# Substitutions in a nanobody modelled against nucleoid-associated protein BP1550

The target was nucleoid-associated protein BP1550.

Target sequence: MMKGQLAGLMRQAQQMQENMKKAQDALAEIQVEGAAGGGLVKVTMTCRHDVKRVAIDASLLGEDKDMLEDLVAAAFNDALRKAEATSQEKMASVTAGMPLPPGMKLPF

Starting nanobody, numbered sequentially along the chain: QVQLVESGGGLVQPGRSLRLSCAASGYTRRSSFMAWYRQAPGKQRELVASILSSGKTKYADSVKGRFTISRDNGKNTVYLQMNSLKPEDTAVYYCNVLDPRYWGQGTQVTVSS

A model of the two together, with the target as the first chain:
């Protein structure tokens, strides 16, 4: 490999690594909201899965315990699906703007 | 795998009634939540009515007093009785269950003279 080609490849790899770190850090700041029961339970979390809030409609107080647990689980799963979709969109936009050497694959 | 099949839609004159039904299959137990949503052209899908396995119901303000949601006790089947229909009720109606990922093809309701 020519010295100029190796140096160019190393610079592109460093830039890609930096952009990936920035994107991963940015995911911690992006929030999504999952919901179940038409909004009776809502879960807010980051795209790094840090749960910020669980909101339960007061009308569920006094309902069957199993039903409440079902709704909470469904809201969490909805939030997790949205967080994953948002993460994929964010990571795809980062790689779409990057020049890649021929044959080089992204590490994710 | 859960499947949702809506039926009972059609073209009706204002002031008439329709009854929608939805069968949810692929569940191993009774769903804790069932609901009807509707989506008019160019608008977001909106909750119309919901019913918990306890029988407790909620309604959108625009349909209170005109629509009644019910469910079959031993089955994952939900119904929507729509009385005093208005042109504003024109939409595709979808049922939904506890897992919000599952949607059927919907049933068209058109209220026009």
């Amino acid at each position: 490999m020519m010295k100029g080609q190796l140096a160019g490849l190393m610079r592109q790899a460093q830039q890609m690594q930096e952009n990936m770190k920035k994107a991963q850090d940015a995911l911690a700041e992006i929030q999504v909201e999952g919901a179940a029961g038409g909004g009776l339970v809502k879960v807010t979390m980051t795209c790094r899965h840090d749960v910020k809030r669980v909101a339960i409609d007061a009308s569920l107080l006094g309902e069957d315990k199993d039903m409440l647990e079902d709704l909470v689980a469904a809201a969490f799963n909805d939030a997790l699906r949205k967080a994953e979709a948002t993460s994929q969109e964010k990571m795809a936009s980062v790689t779409a703007g990057m020049p890649l050497p021929p044959g080089m694959k992204l590490p994710f | 795998q859960v499947q949702l099949v809506e039926s009972g839609g059609g073209l009706v004159q204002p002031g008439r009634s329709l009854r929608l039904s939805c069968a949810a299959s692929g569940y191993t137990r009774r769903s804790s939540f069932m609901a009807w949503y509707r989506q008019a052209p160019g608008k977001q899908r909106e909750l119309v009515a919901s019913i918990l396995s306890s029988g407790k119901t909620k309604y959108a303000d625009s349909v209170k007093g005109r629509f009644t949601i019910s469910r079959d006790n031993g089955k994952n089947t939900v119904y929507l009785q729509m009385n005093s229909l208005k042109p504003e009720d024109t939409a595709v109606y979808y049922c939904n269950v506890l897992d919000p990922r599952y949607w059927g093809q919907g049933t068209q309701v058109t209220v026009s003279s």

All structures and outcomes described here were computed, and none was measured experimentally.

## 1. Ser32→Tyr/Phe33→Tyr/Arg101→Asp

In the binder's CDR1, Ser32 touched target Met67 and hydrogen-bonded to Asp70, while Phe33 rested on target Gly37. In CDR3, Arg101 lay against the like-charged target Arg81. The variant came out far behind the starting design in the prediction. It could not be placed reliably, so no single substitution could be blamed.

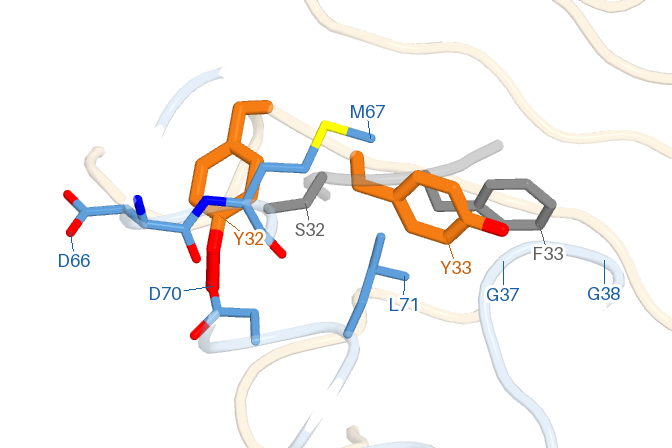
Ser32→Tyr/Phe33→Tyr near target Gly37, Met67 and Asp70, with old side chains gray, new ones orange and target residues blue. The close-ups each come from a single predicted structure, whose polar contacts are dashed; the text follows the consensus of the predictions, so the two can differ.

## 2. Ser32→Asp/Ser54→Asn/Asp99→Glu

Binder Ser32 and Ser54 (CDR2) hydrogen-bonded to target Asp70 and Glu63, respectively, and Asp99 (CDR3) formed a salt bridge with target Arg81. Computed binding fell sharply, and no dependable arrangement emerged. A carboxylate at position 32 may have been repelled by target Asp70, although this substitution was not isolated.

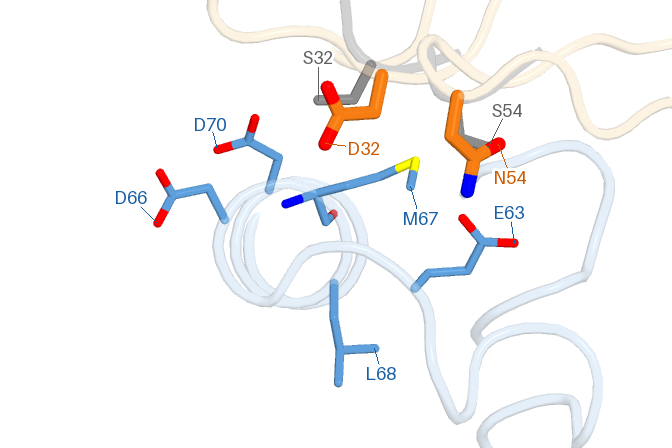
Ser32→Asp/Ser54→Asn, laid onto the earlier pose, near target Glu63 and Asp70.

## 3. Phe33→Ile

This step replaced only the binder ring lying on target Gly37. The substitution was predicted to be severely damaging. The resulting geometry was uncertain, but a flat ring probably covers the exposed backbone of a glycine better than a branched side chain does.

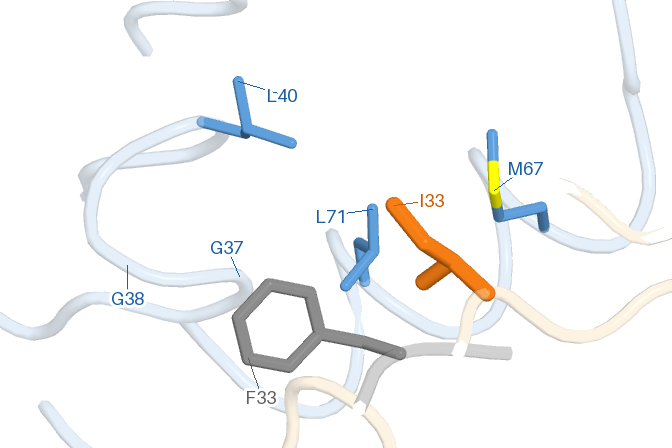
Phe33→Ile near target Gly37, Leu40 and Met67.

## 4. Phe33→Tyr/Leu52→Ile/Ser54→Glu

Binder Phe33 touched target Gly37, Leu52 in CDR2 lay against target Glu63 and Met67, and Ser54 hydrogen-bonded to that same glutamate. The variant was expected to be a much weaker binder, and its position was unresolved. Placing a glutamate beside target Glu63 was one plausible cause.

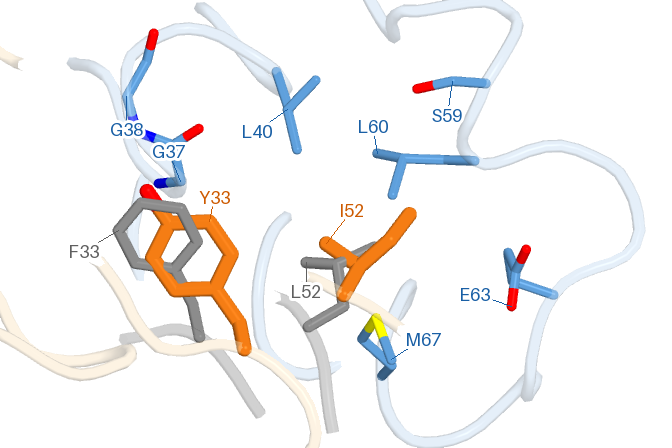
Phe33→Tyr/Leu52→Ile near target Gly37, Glu63 and Met67.

## 5. Arg101→Phe

Binder Arg101 pressed against target Arg81 despite their shared charge. Phenylalanine was predicted to be tolerated, with no clear gain, and the starting sequence remained the working design. The ring kept the contact without the repulsion. Elsewhere, binder Arg29 gained a salt bridge to target Asp70 and binder Phe33 packed more widely, but binder Ser32 and Lys56 lost polar contacts, so the effects may have cancelled.

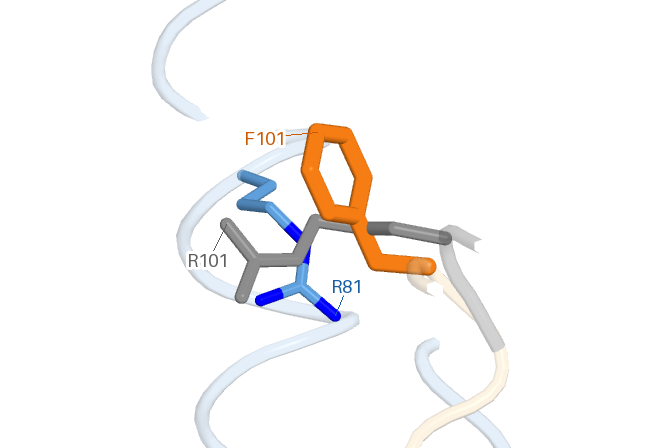
Arg101→Phe beside target Arg81.

## 6. Ser53→Thr/Ser54→Ala/Asp99→Glu

In the binder, Ser53 only grazed target Met67, Ser54 hydrogen-bonded to target Glu63, and Asp99 paired with target Arg81. This combination was predicted to bind more weakly. No trustworthy complex was obtained, though alanine's lack of a hydroxyl for target Glu63 could have contributed.

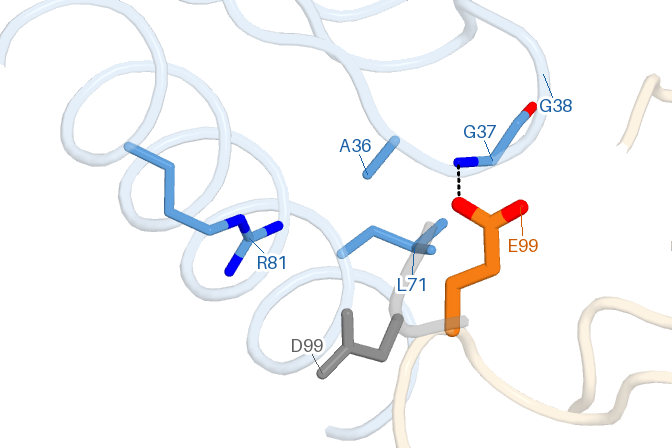
Asp99→Glu near target Gly37 and Arg81.

## 7. Phe33→Gln/Lys56→Arg/Leu98→Ile

Binder Phe33 covered target Gly37, and Lys56 (CDR2) bonded to target Glu63 and the Ser59 backbone. Binder Leu98 (CDR3) lay on the target helix at Asp70, Leu71 and Ala74. Computed binding went down, and the docking was ambiguous. Loss of the ring at position 33 would fit step 3, but the other substitutions may also have mattered.

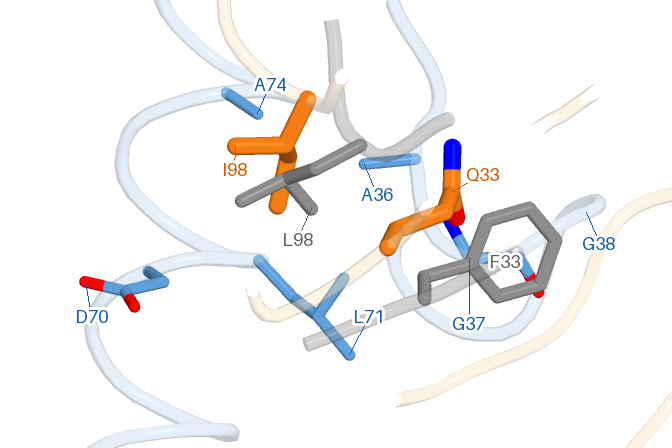
Phe33→Gln/Leu98→Ile near target Gly37, Leu71 and Ala74.

## 8. Leu52→Ile/Asp99→Gln/Arg101→Trp

Binder Leu52 contacted target Glu63 and Met67, while binder Asp99 and Arg101 both met target Arg81. The prediction put this variant far behind. Glutamine cannot form the salt bridge that aspartate made, but without a credible structure the cause stayed open.

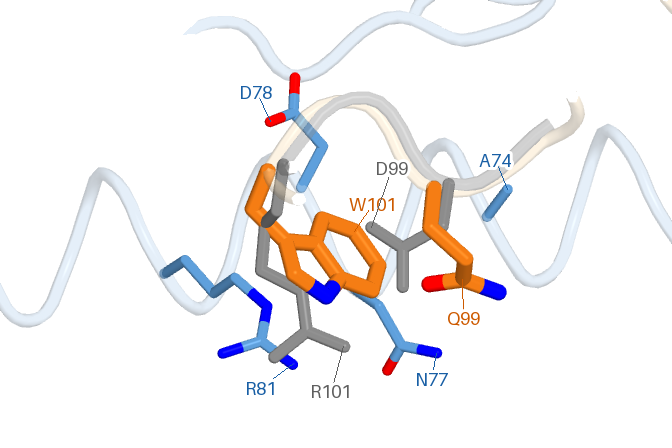
Asp99→Gln/Arg101→Trp near target Asp78 and Arg81.

## 9. Leu98→His

Binder Leu98 touched target Asp70, Leu71 and Ala74. The histidine variant came out ahead in the prediction and became the working design. His98 kept the first two contacts, binder Phe33 reached target Leu40 and Met67, and binder Arg29 formed a salt bridge with target Asp70. The binder's Ser32 hydrogen bond and Asp99 salt bridge were lost. The benefit may have come from neighboring residues settling more closely onto the target.

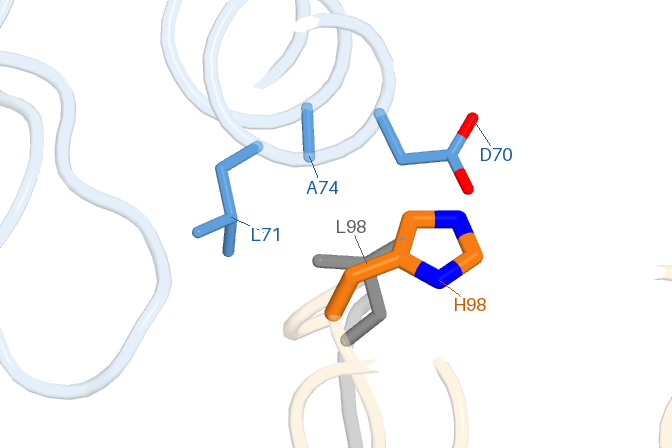
Leu98→His near target Asp70, Leu71 and Ala74.

## 10. Leu52→Ile

In the new working design, Leu52 lay against target Leu60, Glu63 and Met67. Its isomer was predicted to bind far more weakly. Ile52 no longer reached Leu60, binder Ser53 lost its hydrogen bonds to target Glu63, and binder Phe33 left target Met67, although the binder's Ser32 bond returned. Branching nearer the backbone probably disturbed the fit of CDR2, which may also have hurt steps 4 and 8.

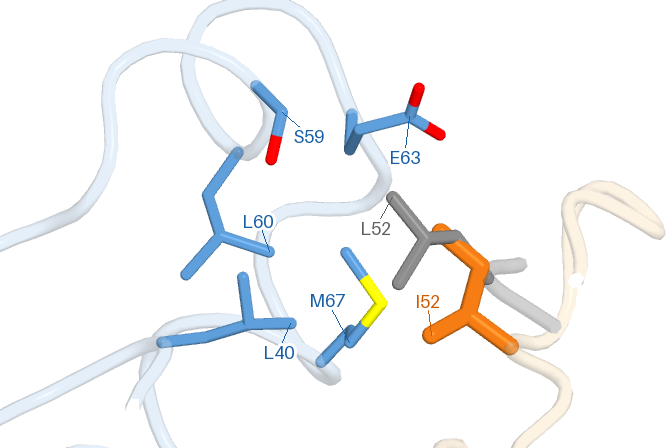
Leu52→Ile near target Leu60, Glu63 and Met67.

## 11. Ser31→Ile

Ser31, in CDR1, had no persistent contact with the target. Isoleucine was predicted to be damaging. It made no lasting contact either, but binder Phe33 shifted from target Met67 and Leu71 toward Gly38. Binder Ser53 lost a backbone hydrogen bond to target Glu63, while binder His98 gained one to target Gly37. The effect was presumably indirect, through loop shape.

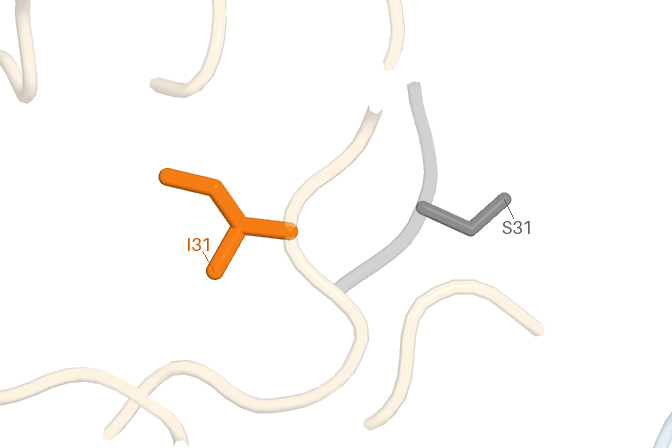
Ser31→Ile, with the old binder laid onto the new pose and no target residue near enough to draw.

## 12. Phe33→Tyr/Val97→Asp/Arg101→Phe

Binder Phe33 touched target Gly37, Leu40, Met67 and Leu71. In CDR3, Val97 made no stable target contact and Arg101 still faced target Arg81. Computed binding went up, and all three substitutions entered the working design.

Tyr33 gave up target Leu40 but hydrogen-bonded to the Gly37 backbone. Phe101 lay on target Arg81, which regained its salt bridge with binder Asp99, while binder Leu52 lost target Leu60. The added hydrogen bond and relief of repulsion were plausible contributors, but credit could not be divided. Tyr33 had appeared in two losing combinations, and Phe101 alone had been neutral.

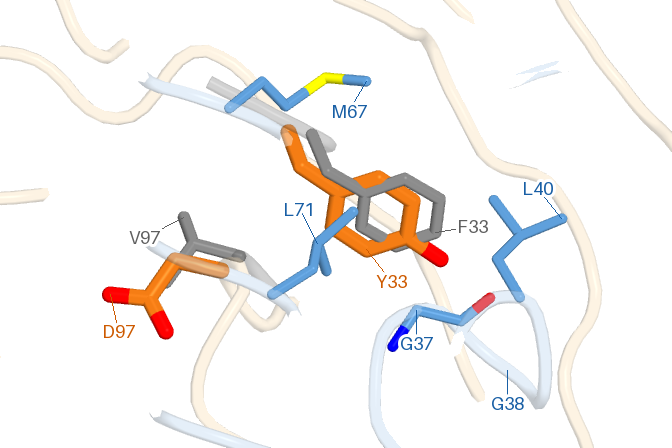
Phe33→Tyr/Val97→Asp with target Gly37, Met67 and Leu71.

## 13. Arg29→Tyr

Arg29, in CDR1, leaned on target Asp66 and formed a salt bridge with Asp70. The variant was expected to be a far weaker binder. It adopted no well-defined position, suggesting that a neutral ring could not replace a long cation at this acidic patch.

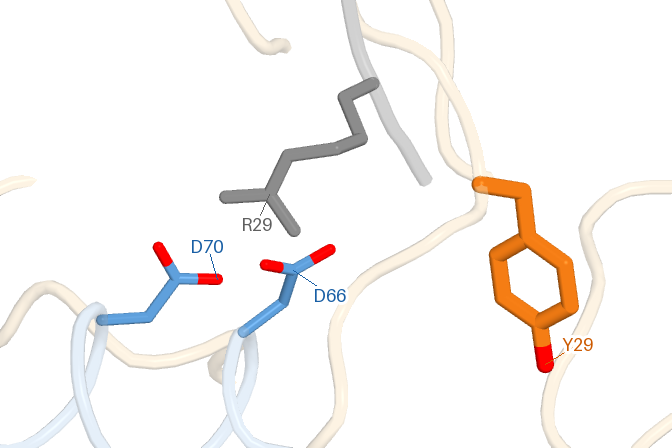
Arg29→Tyr, laid onto the earlier pose, near target Asp66 and Asp70.

## 14. Phe101→Glu

Binder Phe101 rested on target Arg81. Computed binding was essentially unchanged, and phenylalanine was retained. Glu101 formed a salt bridge with that arginine as binder Asp99 lost its own, so one ion pair apparently replaced another.

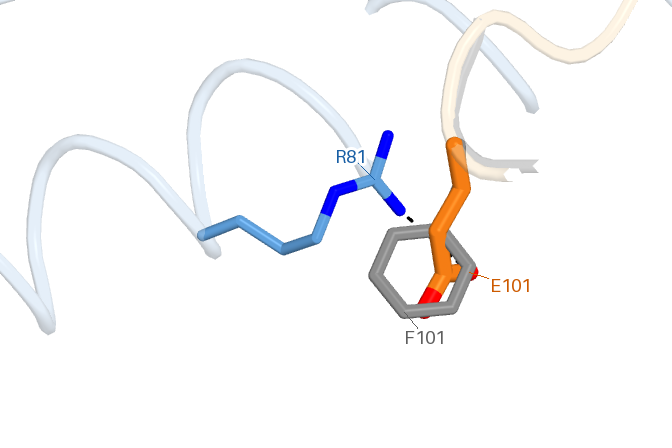
Phe101→Glu beside target Arg81.

## 15. His98→Lys

Binder His98 contacted target Asp70 and Leu71. Lysine came out behind in the prediction. It added a salt bridge to target Asp70, contact with Ala74 and a backbone hydrogen bond to Gly37. However, binder Tyr33 moved from target Met67 and Leu71 toward Gly38 and Leu40, and binder Ser53 lost its backbone bond to target Glu63. These losses echoed step 11 and probably outweighed the local gains.

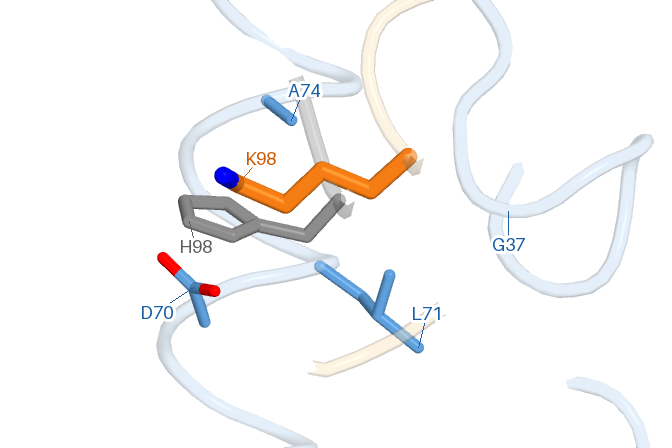
His98→Lys near target Gly37, Asp70 and Leu71.

## 16. His98→Gly

This step removed the binder side chain lying on target Asp70 and Leu71. The variant was predicted to bind more tightly and became the working design. Gly98 formed a backbone-to-backbone hydrogen bond with target Gly37, and binder Tyr33 added target Leu40 while keeping Met67 and Leu71, although binder Ser32 left Met67. Lysine had made the same backbone bond, so glycine's advantage may have been to allow it without displacing Tyr33.

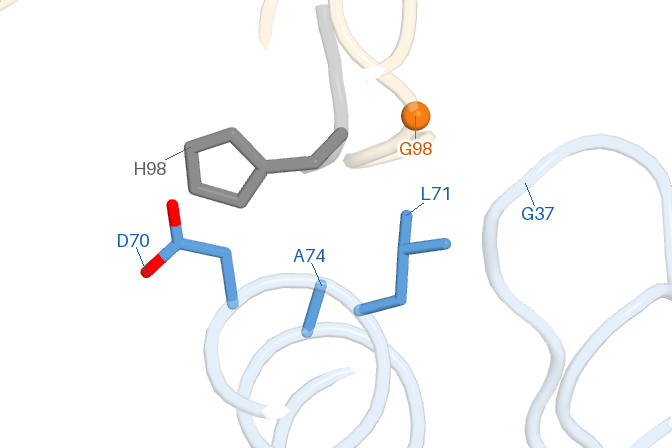
His98→Gly near target Gly37, Asp70 and Leu71.

## Final design and predicted preferences

The best design carried Phe33→Tyr/Val97→Asp/Leu98→Gly/Arg101→Phe and came out far ahead of the start in the prediction, with a confidently modelled interface.

Final sequence: QVQLVESGGGLVQPGRSLRLSCAASGYTRRSSYMAWYRQAPGKQRELVASILSSGKTKYADSVKGRFTISRDNGKNTVYLQMNSLKPEDTAVYYCNDGDPFYWGQGTQVTVSS

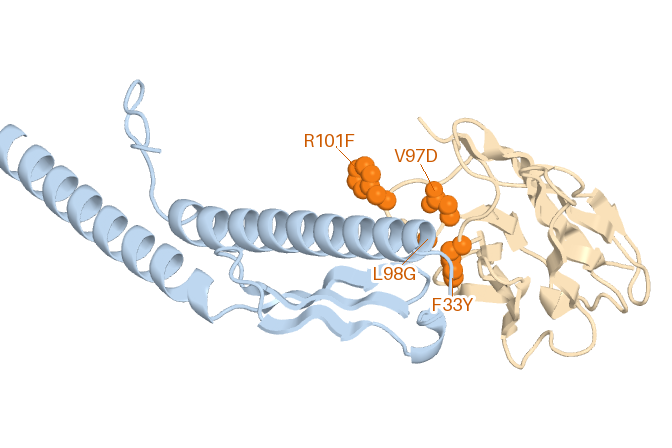
The final complex, with the target pale blue, the binder pale orange and side chains differing from the start as orange spheres.

The predictions favored an aromatic residue at binder position 33, where tyrosine spanned target Gly37, Leu40, Met67 and Leu71, together with glycine at 98. They also favored keeping binder Arg29 by the target's acidic Asp66 and Asp70, and binder Leu52 beside Ser53 and Ser54, which hydrogen-bonded to target Glu63. In CDR3, Asp99 ended on target Ala74, and Pro100, never varied, lay on target Ala36 and Asp78. Binder position 101 was permissive opposite target Arg81, and the contribution of binder Asp97 was unresolved.

The predictions disfavored isoleucine at binder positions 31, 33 and 52, tyrosine at 29 and lysine at 98. Added contacts did not appear to compensate for pulling the position 33 ring off the target helix and loosening the hold of CDR2 on target Glu63.